The starting design is a nanobody for which no reliable docking position emerges on its target, a DUF4168 domain-containing protein from Cytophagales. Every structure and outcome here reflects how a predictive model sees the interface, and none comes from an experiment.

Target sequence: MKKIFTTILLFITLFCAQAADGSLEALKAKATEETRVLVQKLGLNEIEYIKIKSFVYNKLVAIKEANEMYANEPEMRTKKLQAIEEEFNKNLVATLTPKQQQNYLALSNK

Starting nanobody: QVQLVESGGGLVQPGRSLRLSCAASGYIFSFAIMAWYRQAPGKQRELVASITSQGNALYADSVKGRFTISRDNGKNTVYLQMNSLKPEDTAVYYCNVEDEEYWGQGTQVTVSS

Residues are numbered sequentially along each chain, not by an antibody scheme, and they belong to the nanobody unless marked as the target's. Each design adds substitutions to the parent sequence, the best so far, and is compared with it. CDR1, CDR2 and CDR3 are the nanobody's variable loops.

Problem: What happens on changing Gln54 to Gly in CDR2 and Glu98 to Asp in CDR3?

Solution: The pair is computed to be unfavorable. Neither version docks reliably, so contacts cannot explain the difference. The starting design remains the parent sequence.

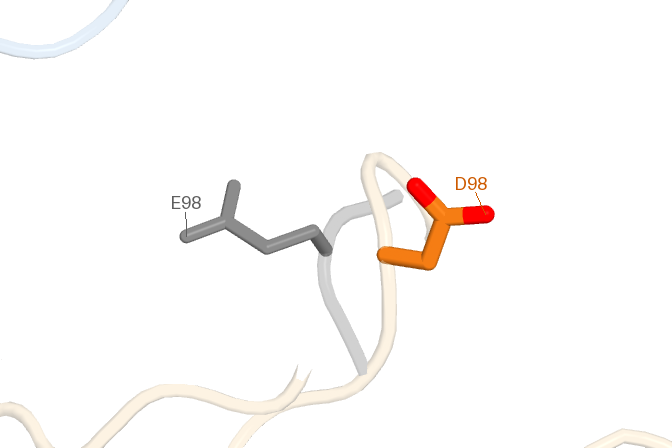
Glu98 to Asp, with the old binder laid onto the new pose; close-ups show old side chains gray, new ones orange and target residues blue, though none is near enough here. In every panel, a dashed line is a polar contact in that particular model; the discussion ignores those that don't recur across predictions.

Problem: What about Thr52 to Ser in CDR2?

Solution: This substitution is predicted to boost binding, and it is kept. A defined pose appears, with Ser52 lying against target Asn58 and hydrogen bonding to it. Serine keeps threonine's hydroxyl but lacks its methyl group, which suggests that space beside this target helix is tight.

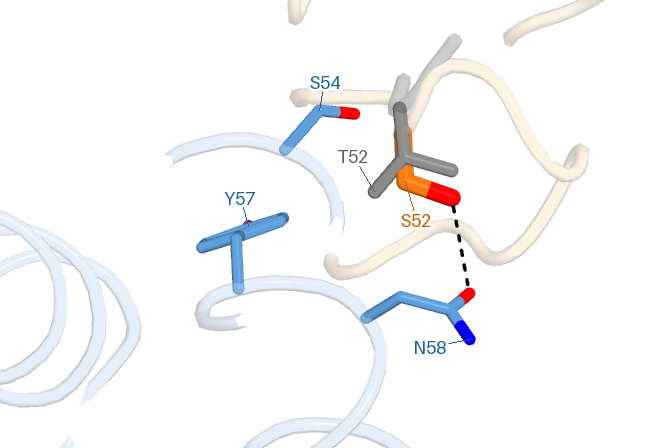
Thr52 to Ser, beside target Ser54, Tyr57 and Asn58.

Problem: How does shortening two CDR3 acids, Glu98 to Asp and Glu101 to Asp, play out?

Solution: The modelled interface improves, and both join the parent sequence. Whereas Glu98 rests against target Lys28, Asp98 meets target Lys53 and forms a salt bridge, a pairing of opposite charges. Asp99 loses its own bridge to that lysine. Position 101 makes no consistent contact either way, so Asp98 is the likelier contributor, though it is not tested alone.

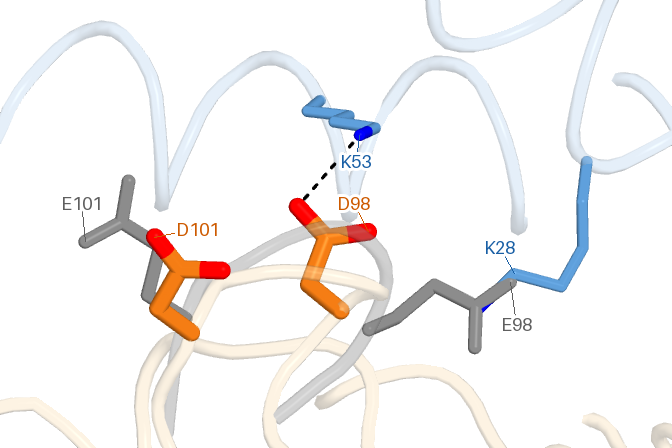
Glu98 to Asp and Glu101 to Asp, with target Lys28 and Lys53.

Problem: What follows from Ser52 to Thr together with Asp98 to Glu?

Solution: These reversions are predicted to destabilize the complex greatly. Docking becomes uncertain again, leaving no clear counterpart to Ser52's hydrogen bond with target Asn58 or Asp98's bridge to target Lys53. Asp101, the only remaining difference from the start, appears insufficient by itself.

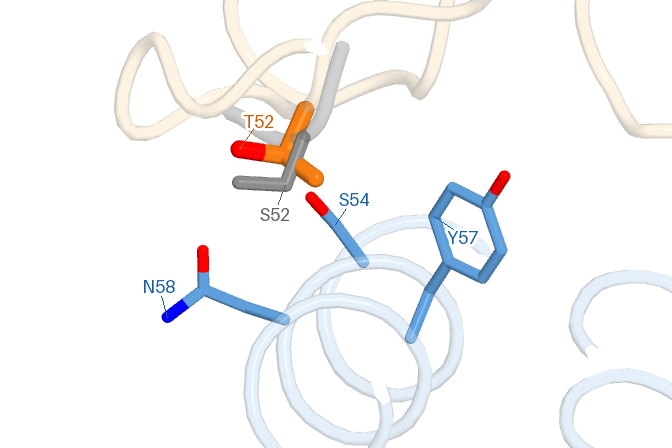
Ser52 to Thr, near target Ser54, Tyr57 and Asn58.

Problem: How does CDR2 respond to Ser50 to Trp and Ser52 to Tyr?

Solution: Predicted binding falls sharply. In the parent sequence, these serines hydrogen bond to target Tyr57 and Asn58, respectively, while the new design has no dependable pose. Two aromatic rings probably cannot fit where small side chains let the loop approach the helix.

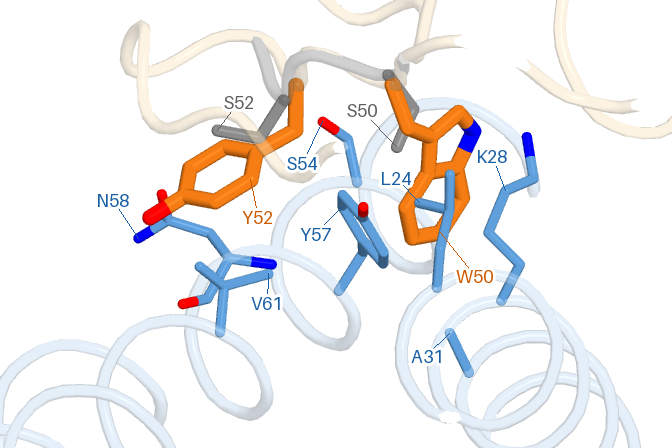
Ser50 to Trp and Ser52 to Tyr, laid onto the parent's pose near target Ser54, Tyr57 and Asn58.

Problem: What does Asp99 to Glu do in CDR3?

Solution: The modelled interface is essentially unchanged in quality, and Asp99 stays. Aspartate only grazes target Lys28, while the longer glutamate forms salt bridges with target Arg36 and Lys53 and a hydrogen bond with target Tyr49. The added contacts bring no clear gain, perhaps because immobilizing a flexible, well-hydrated side chain has its own cost.

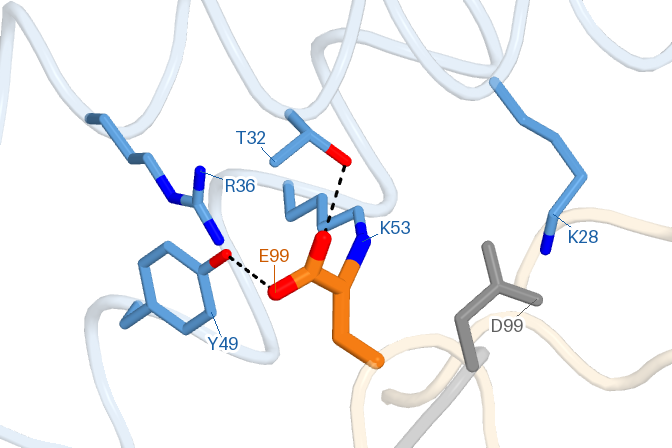
Asp99 to Glu, among target Lys28, Arg36, Tyr49 and Lys53.

Problem: Where do Gln54 to Gly and Asn56 to Tyr, both in CDR2, lead?

Solution: The design is computed to be strongly unfavorable and has no settled pose. Both original amides hydrogen bond to target Asn58, and Gln54 also lies against target Phe55. Removing one side chain and enlarging the other plausibly disrupts this arrangement.

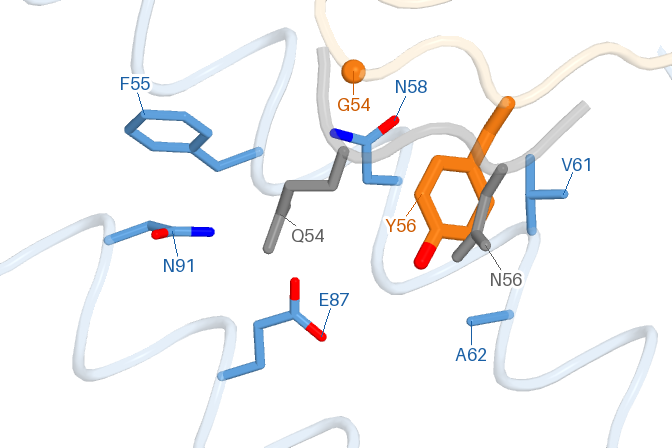
Gln54 to Gly and Asn56 to Tyr, with target Phe55, Asn58 and Val61.

Problem: What comes of Ala35 to Gln in CDR1 with Asp98 to Trp?

Solution: The modelled interface deteriorates severely, and placement becomes unreliable. Ala35 just brushes target Lys28, while Asp98 pairs with target Lys53. Tryptophan cannot supply that negative charge, and the extra bulk at either position may also interfere.

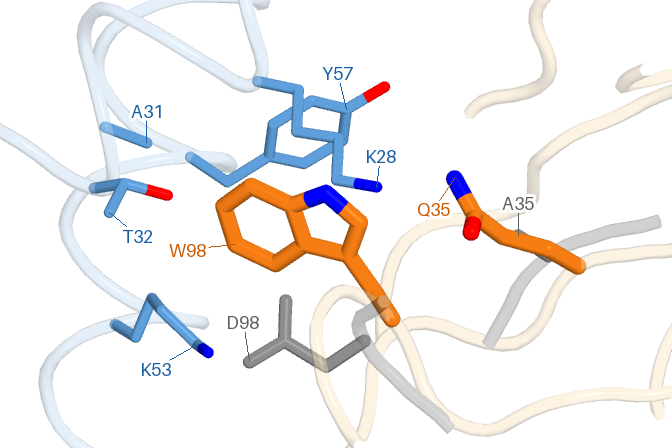
Ala35 to Gln and Asp98 to Trp, near target Lys28, Lys53 and Tyr57.

Problem: How about Phe31 to Leu in CDR1, combined with Gln54 to Gly?

Solution: Together they are predicted to diminish binding greatly. The parent sequence sets Phe31 against target Lys51 and Gln54 against target Phe55 and Asn58, but this design finds no convincing position. Glycine may cost packing and loosen the loop, although its effect cannot be separated from leucine's.

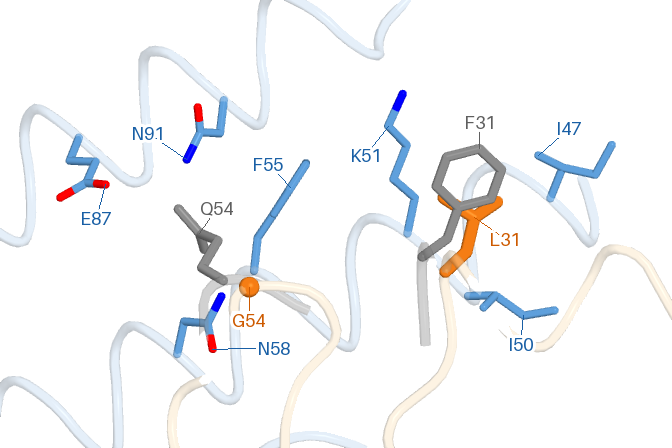
Phe31 to Leu and Gln54 to Gly, with target Lys51, Phe55 and Asn58.

Problem: What is the effect of Gln54 to Leu and Tyr59 to Trp in CDR2?

Solution: The pair is predicted to stabilize the complex and is carried forward. Leu54 gives up a hydrogen bond to target Asn58 but still nestles against target Phe55 and Asn58, while Asn56 gains a hydrogen bond to the latter's backbone. Either ring at position 59 only skims target Leu24. A nonpolar neighbor may suit the target's phenylalanine, though neither substitution is isolated.

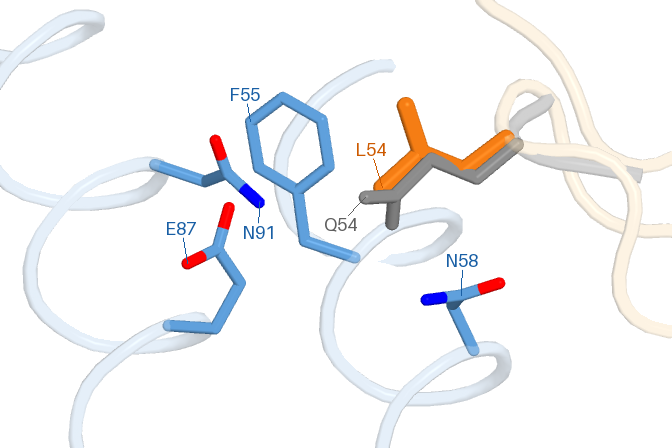
Gln54 to Leu, beside target Phe55 and Asn58.

Problem: What if CDR2 takes Ser50 to Asn and Ser53 to Glu?

Solution: The computed effect is highly unfavorable, with no clear pose. Ser50 normally hydrogen bonds to target Tyr57, and Ser53 uses both backbone and side chain to bond with target Ser54. Longer side chains, even polar ones, probably cannot reproduce that close geometry.

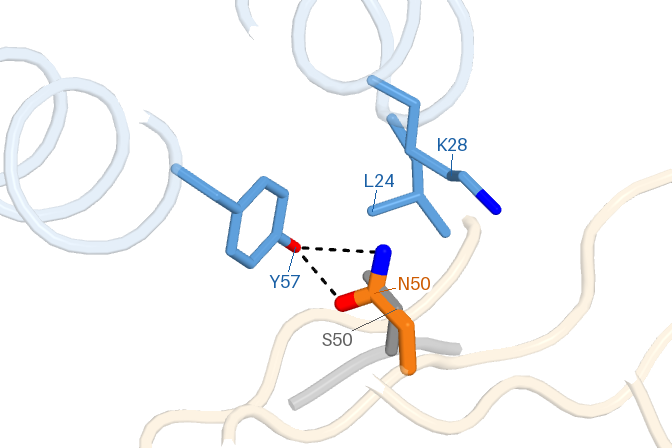
Ser50 to Asn, with target Leu24, Lys28 and Tyr57.

Problem: How does Ser52 to Thr fare alongside Asn56 to Ile?

Solution: The complex is predicted to be far less stable, and its arrangement is uncertain. Ser52 and Asn56 both hydrogen bond to target Asn58, with Asn56 also touching target Val61. Isoleucine's side chain cannot hydrogen bond, and threonine restores the methyl group suspected of crowding position 52.

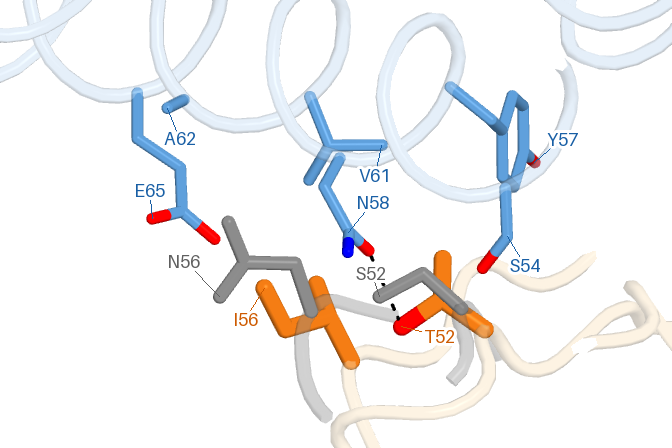
Ser52 to Thr and Asn56 to Ile, near target Tyr57, Asn58 and Val61.

Problem: What does Leu58 to His do in CDR2?

Solution: The modelled interface deteriorates markedly. Histidine keeps leucine's contacts with target Leu24, Leu27 and Lys64 and adds target Val61, which Asn56 stops touching. Those contacts alone do not explain the drop. One possibility is that a polar ring is costly to bury in this largely hydrophobic patch.

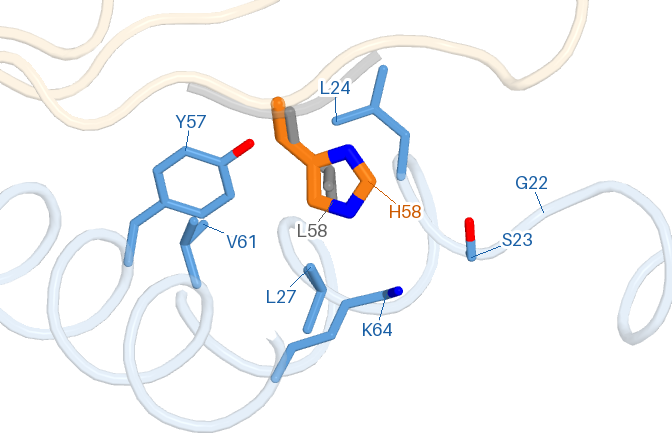
Leu58 to His, among target Leu24, Leu27, Val61 and Lys64.

Problem: What results from Ser52 to Asp plus Asp98 to Asn?

Solution: A large loss of binding is predicted, and docking is no longer well defined. In the current parent sequence, Asp98 bridges to both target Lys28 and Lys53, which neutral asparagine cannot do. Asp52 meanwhile puts a charge where a small hydroxyl meets target Asn58. Either change could be responsible.

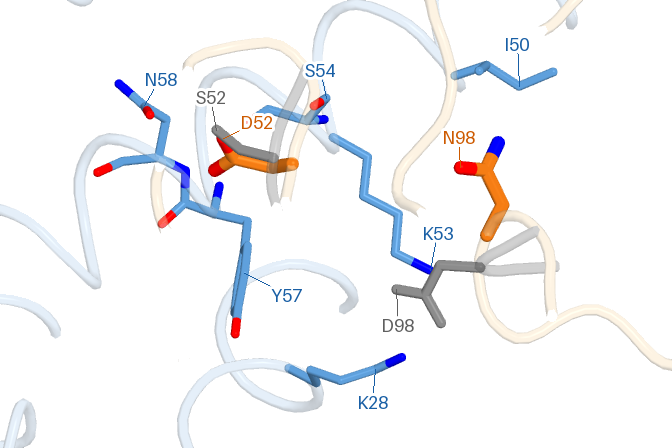
Ser52 to Asp and Asp98 to Asn, laid onto the parent's pose near target Lys28, Lys53 and Asn58.

Problem: How do Phe31 to Ile and Asn56 to Arg affect the design?

Solution: They are predicted to boost binding, and both enter the parent sequence. Ile31 retains the contact with target Lys51 and adds target Ile50. Arg56 trades asparagine's hydrogen bonds for a longer reach, lying along target Asn58, Val61 and Ala62 and forming a salt bridge with target Glu65. Leu58 also gains contact with target Val61. Broader packing and the new charge pair may both contribute.

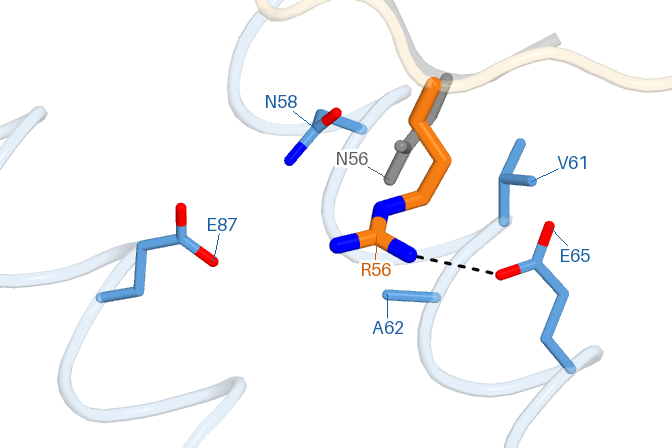
Asn56 to Arg, with target Asn58, Val61, Ala62 and Glu65.

Problem: What does Asp98 to Val do by itself?

Solution: It is computed to be very unfavorable, leaving no trustworthy pose. Valine is similar in size to aspartate but cannot form its salt bridge with target Lys53. This single substitution is the clearest sign that the charge here probably matters.

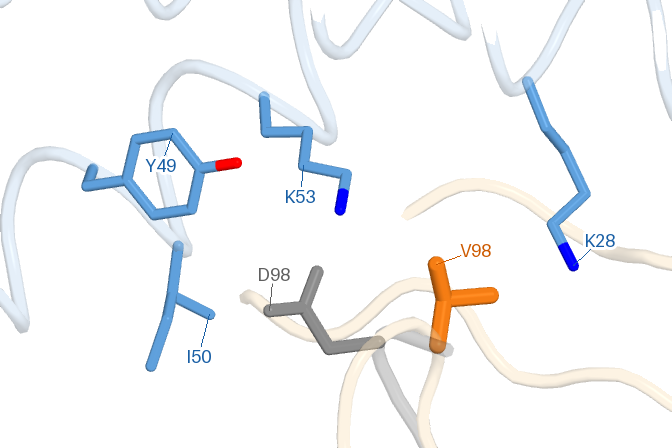
Asp98 to Val, laid onto the parent's pose beside target Lys28 and Lys53.

Problem: And Tyr27 to Phe in CDR1, paired with Asp98 to Met?

Solution: This design is predicted to destabilize the complex substantially, and it does not dock consistently. Tyr27 leans on target Ile47, and phenylalanine preserves its ring. Methionine removes the charge facing target Lys53, making it the likelier cause.

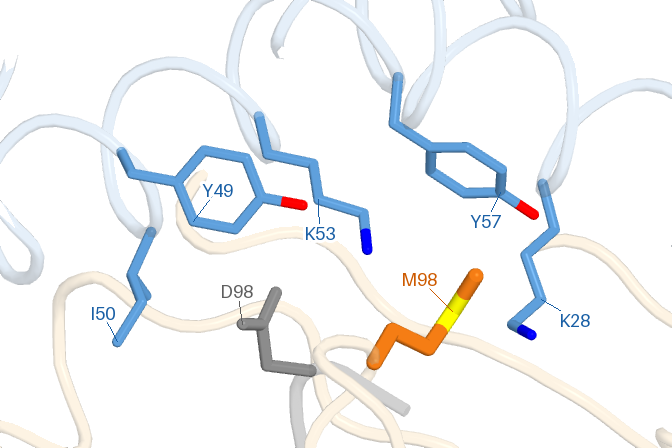
Asp98 to Met, near target Lys28, Tyr49 and Lys53.

Problem: What happens with Leu54 to Arg and Arg56 to Pro?

Solution: Predicted binding diminishes steeply, and the pose becomes unclear. Arginine brings a charge to where Leu54 meets target Phe55. Proline cannot replace Arg56's bridge to target Glu65 and may also distort the loop.

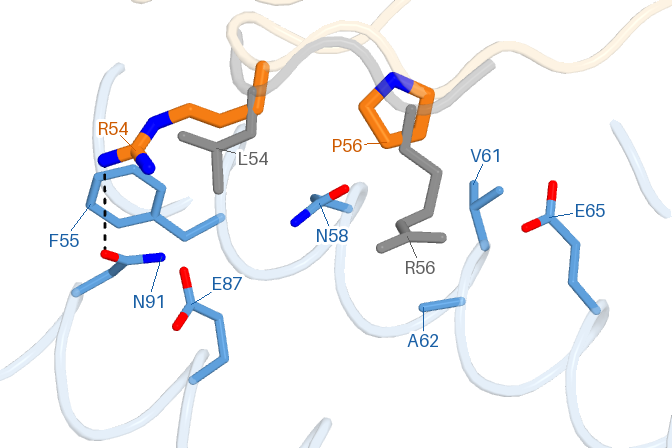
Leu54 to Arg and Arg56 to Pro, with target Phe55, Asn58 and Glu65.

Problem: What is the effect of Tyr27 to Val?

Solution: The substitution is computed to be roughly neutral, so Tyr27 stays. Valine loses the contact with target Ile47 and makes no lasting replacement, suggesting that this contact contributes little.

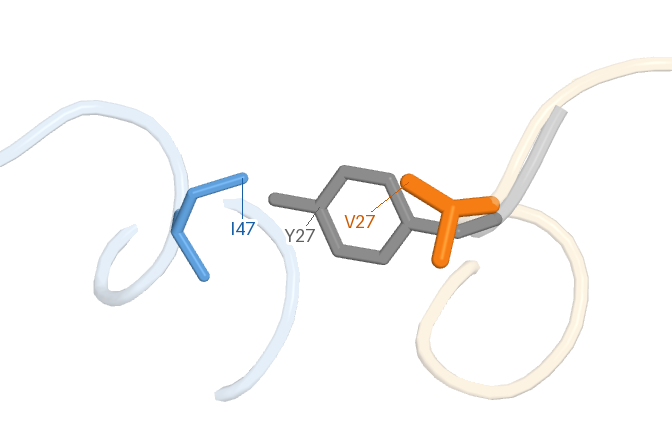
Tyr27 to Val, beside target Ile47.

The best design overall combines Phe31 to Ile, Thr52 to Ser, Gln54 to Leu, Asn56 to Arg, Tyr59 to Trp, Glu98 to Asp and Glu101 to Asp. It has a confidently modelled interface and is predicted to bind far better than the starting nanobody.

Final sequence: QVQLVESGGGLVQPGRSLRLSCAASGYIFSIAIMAWYRQAPGKQRELVASISSLGRALWADSVKGRFTISRDNGKNTVYLQMNSLKPEDTAVYYCNVDDEDYWGQGTQVTVSS

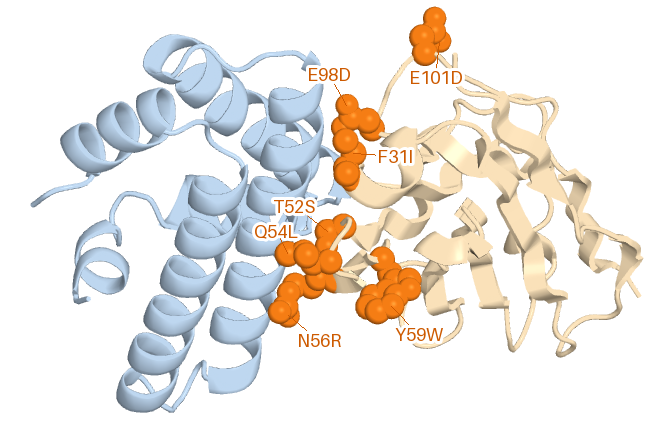
The whole final complex, with the target pale blue, the binder pale orange and side chains that differ from the start as orange spheres.

The predictions favor a binder that holds CDR2 close against the target's helical surface. That means small hydrogen-bonding serines at positions 50, 52 and 53, facing target Tyr57, Asn58 and Ser54, respectively. Around them, nonpolar side chains supply packing: Ile31 on target Ile50 and Lys51, Leu54 on target Phe55, and Leu58 among target Leu24, Leu27 and Val61. Ile33 and framework Leu47 add further contacts, although neither is varied here.

The favored design also matches charges, with Asp98 opposite target Lys53, Asp99 opposite target Lys28 and Arg56 reaching target Glu65. Position 99 appears to tolerate glutamate, and position 27 valine. The predictions argue against removing the charge at 98 or placing histidine at 58. On the less direct evidence of paired substitutions, they also disfavor enlarging the three serines, or introducing glycine or arginine at 54 or proline at 56.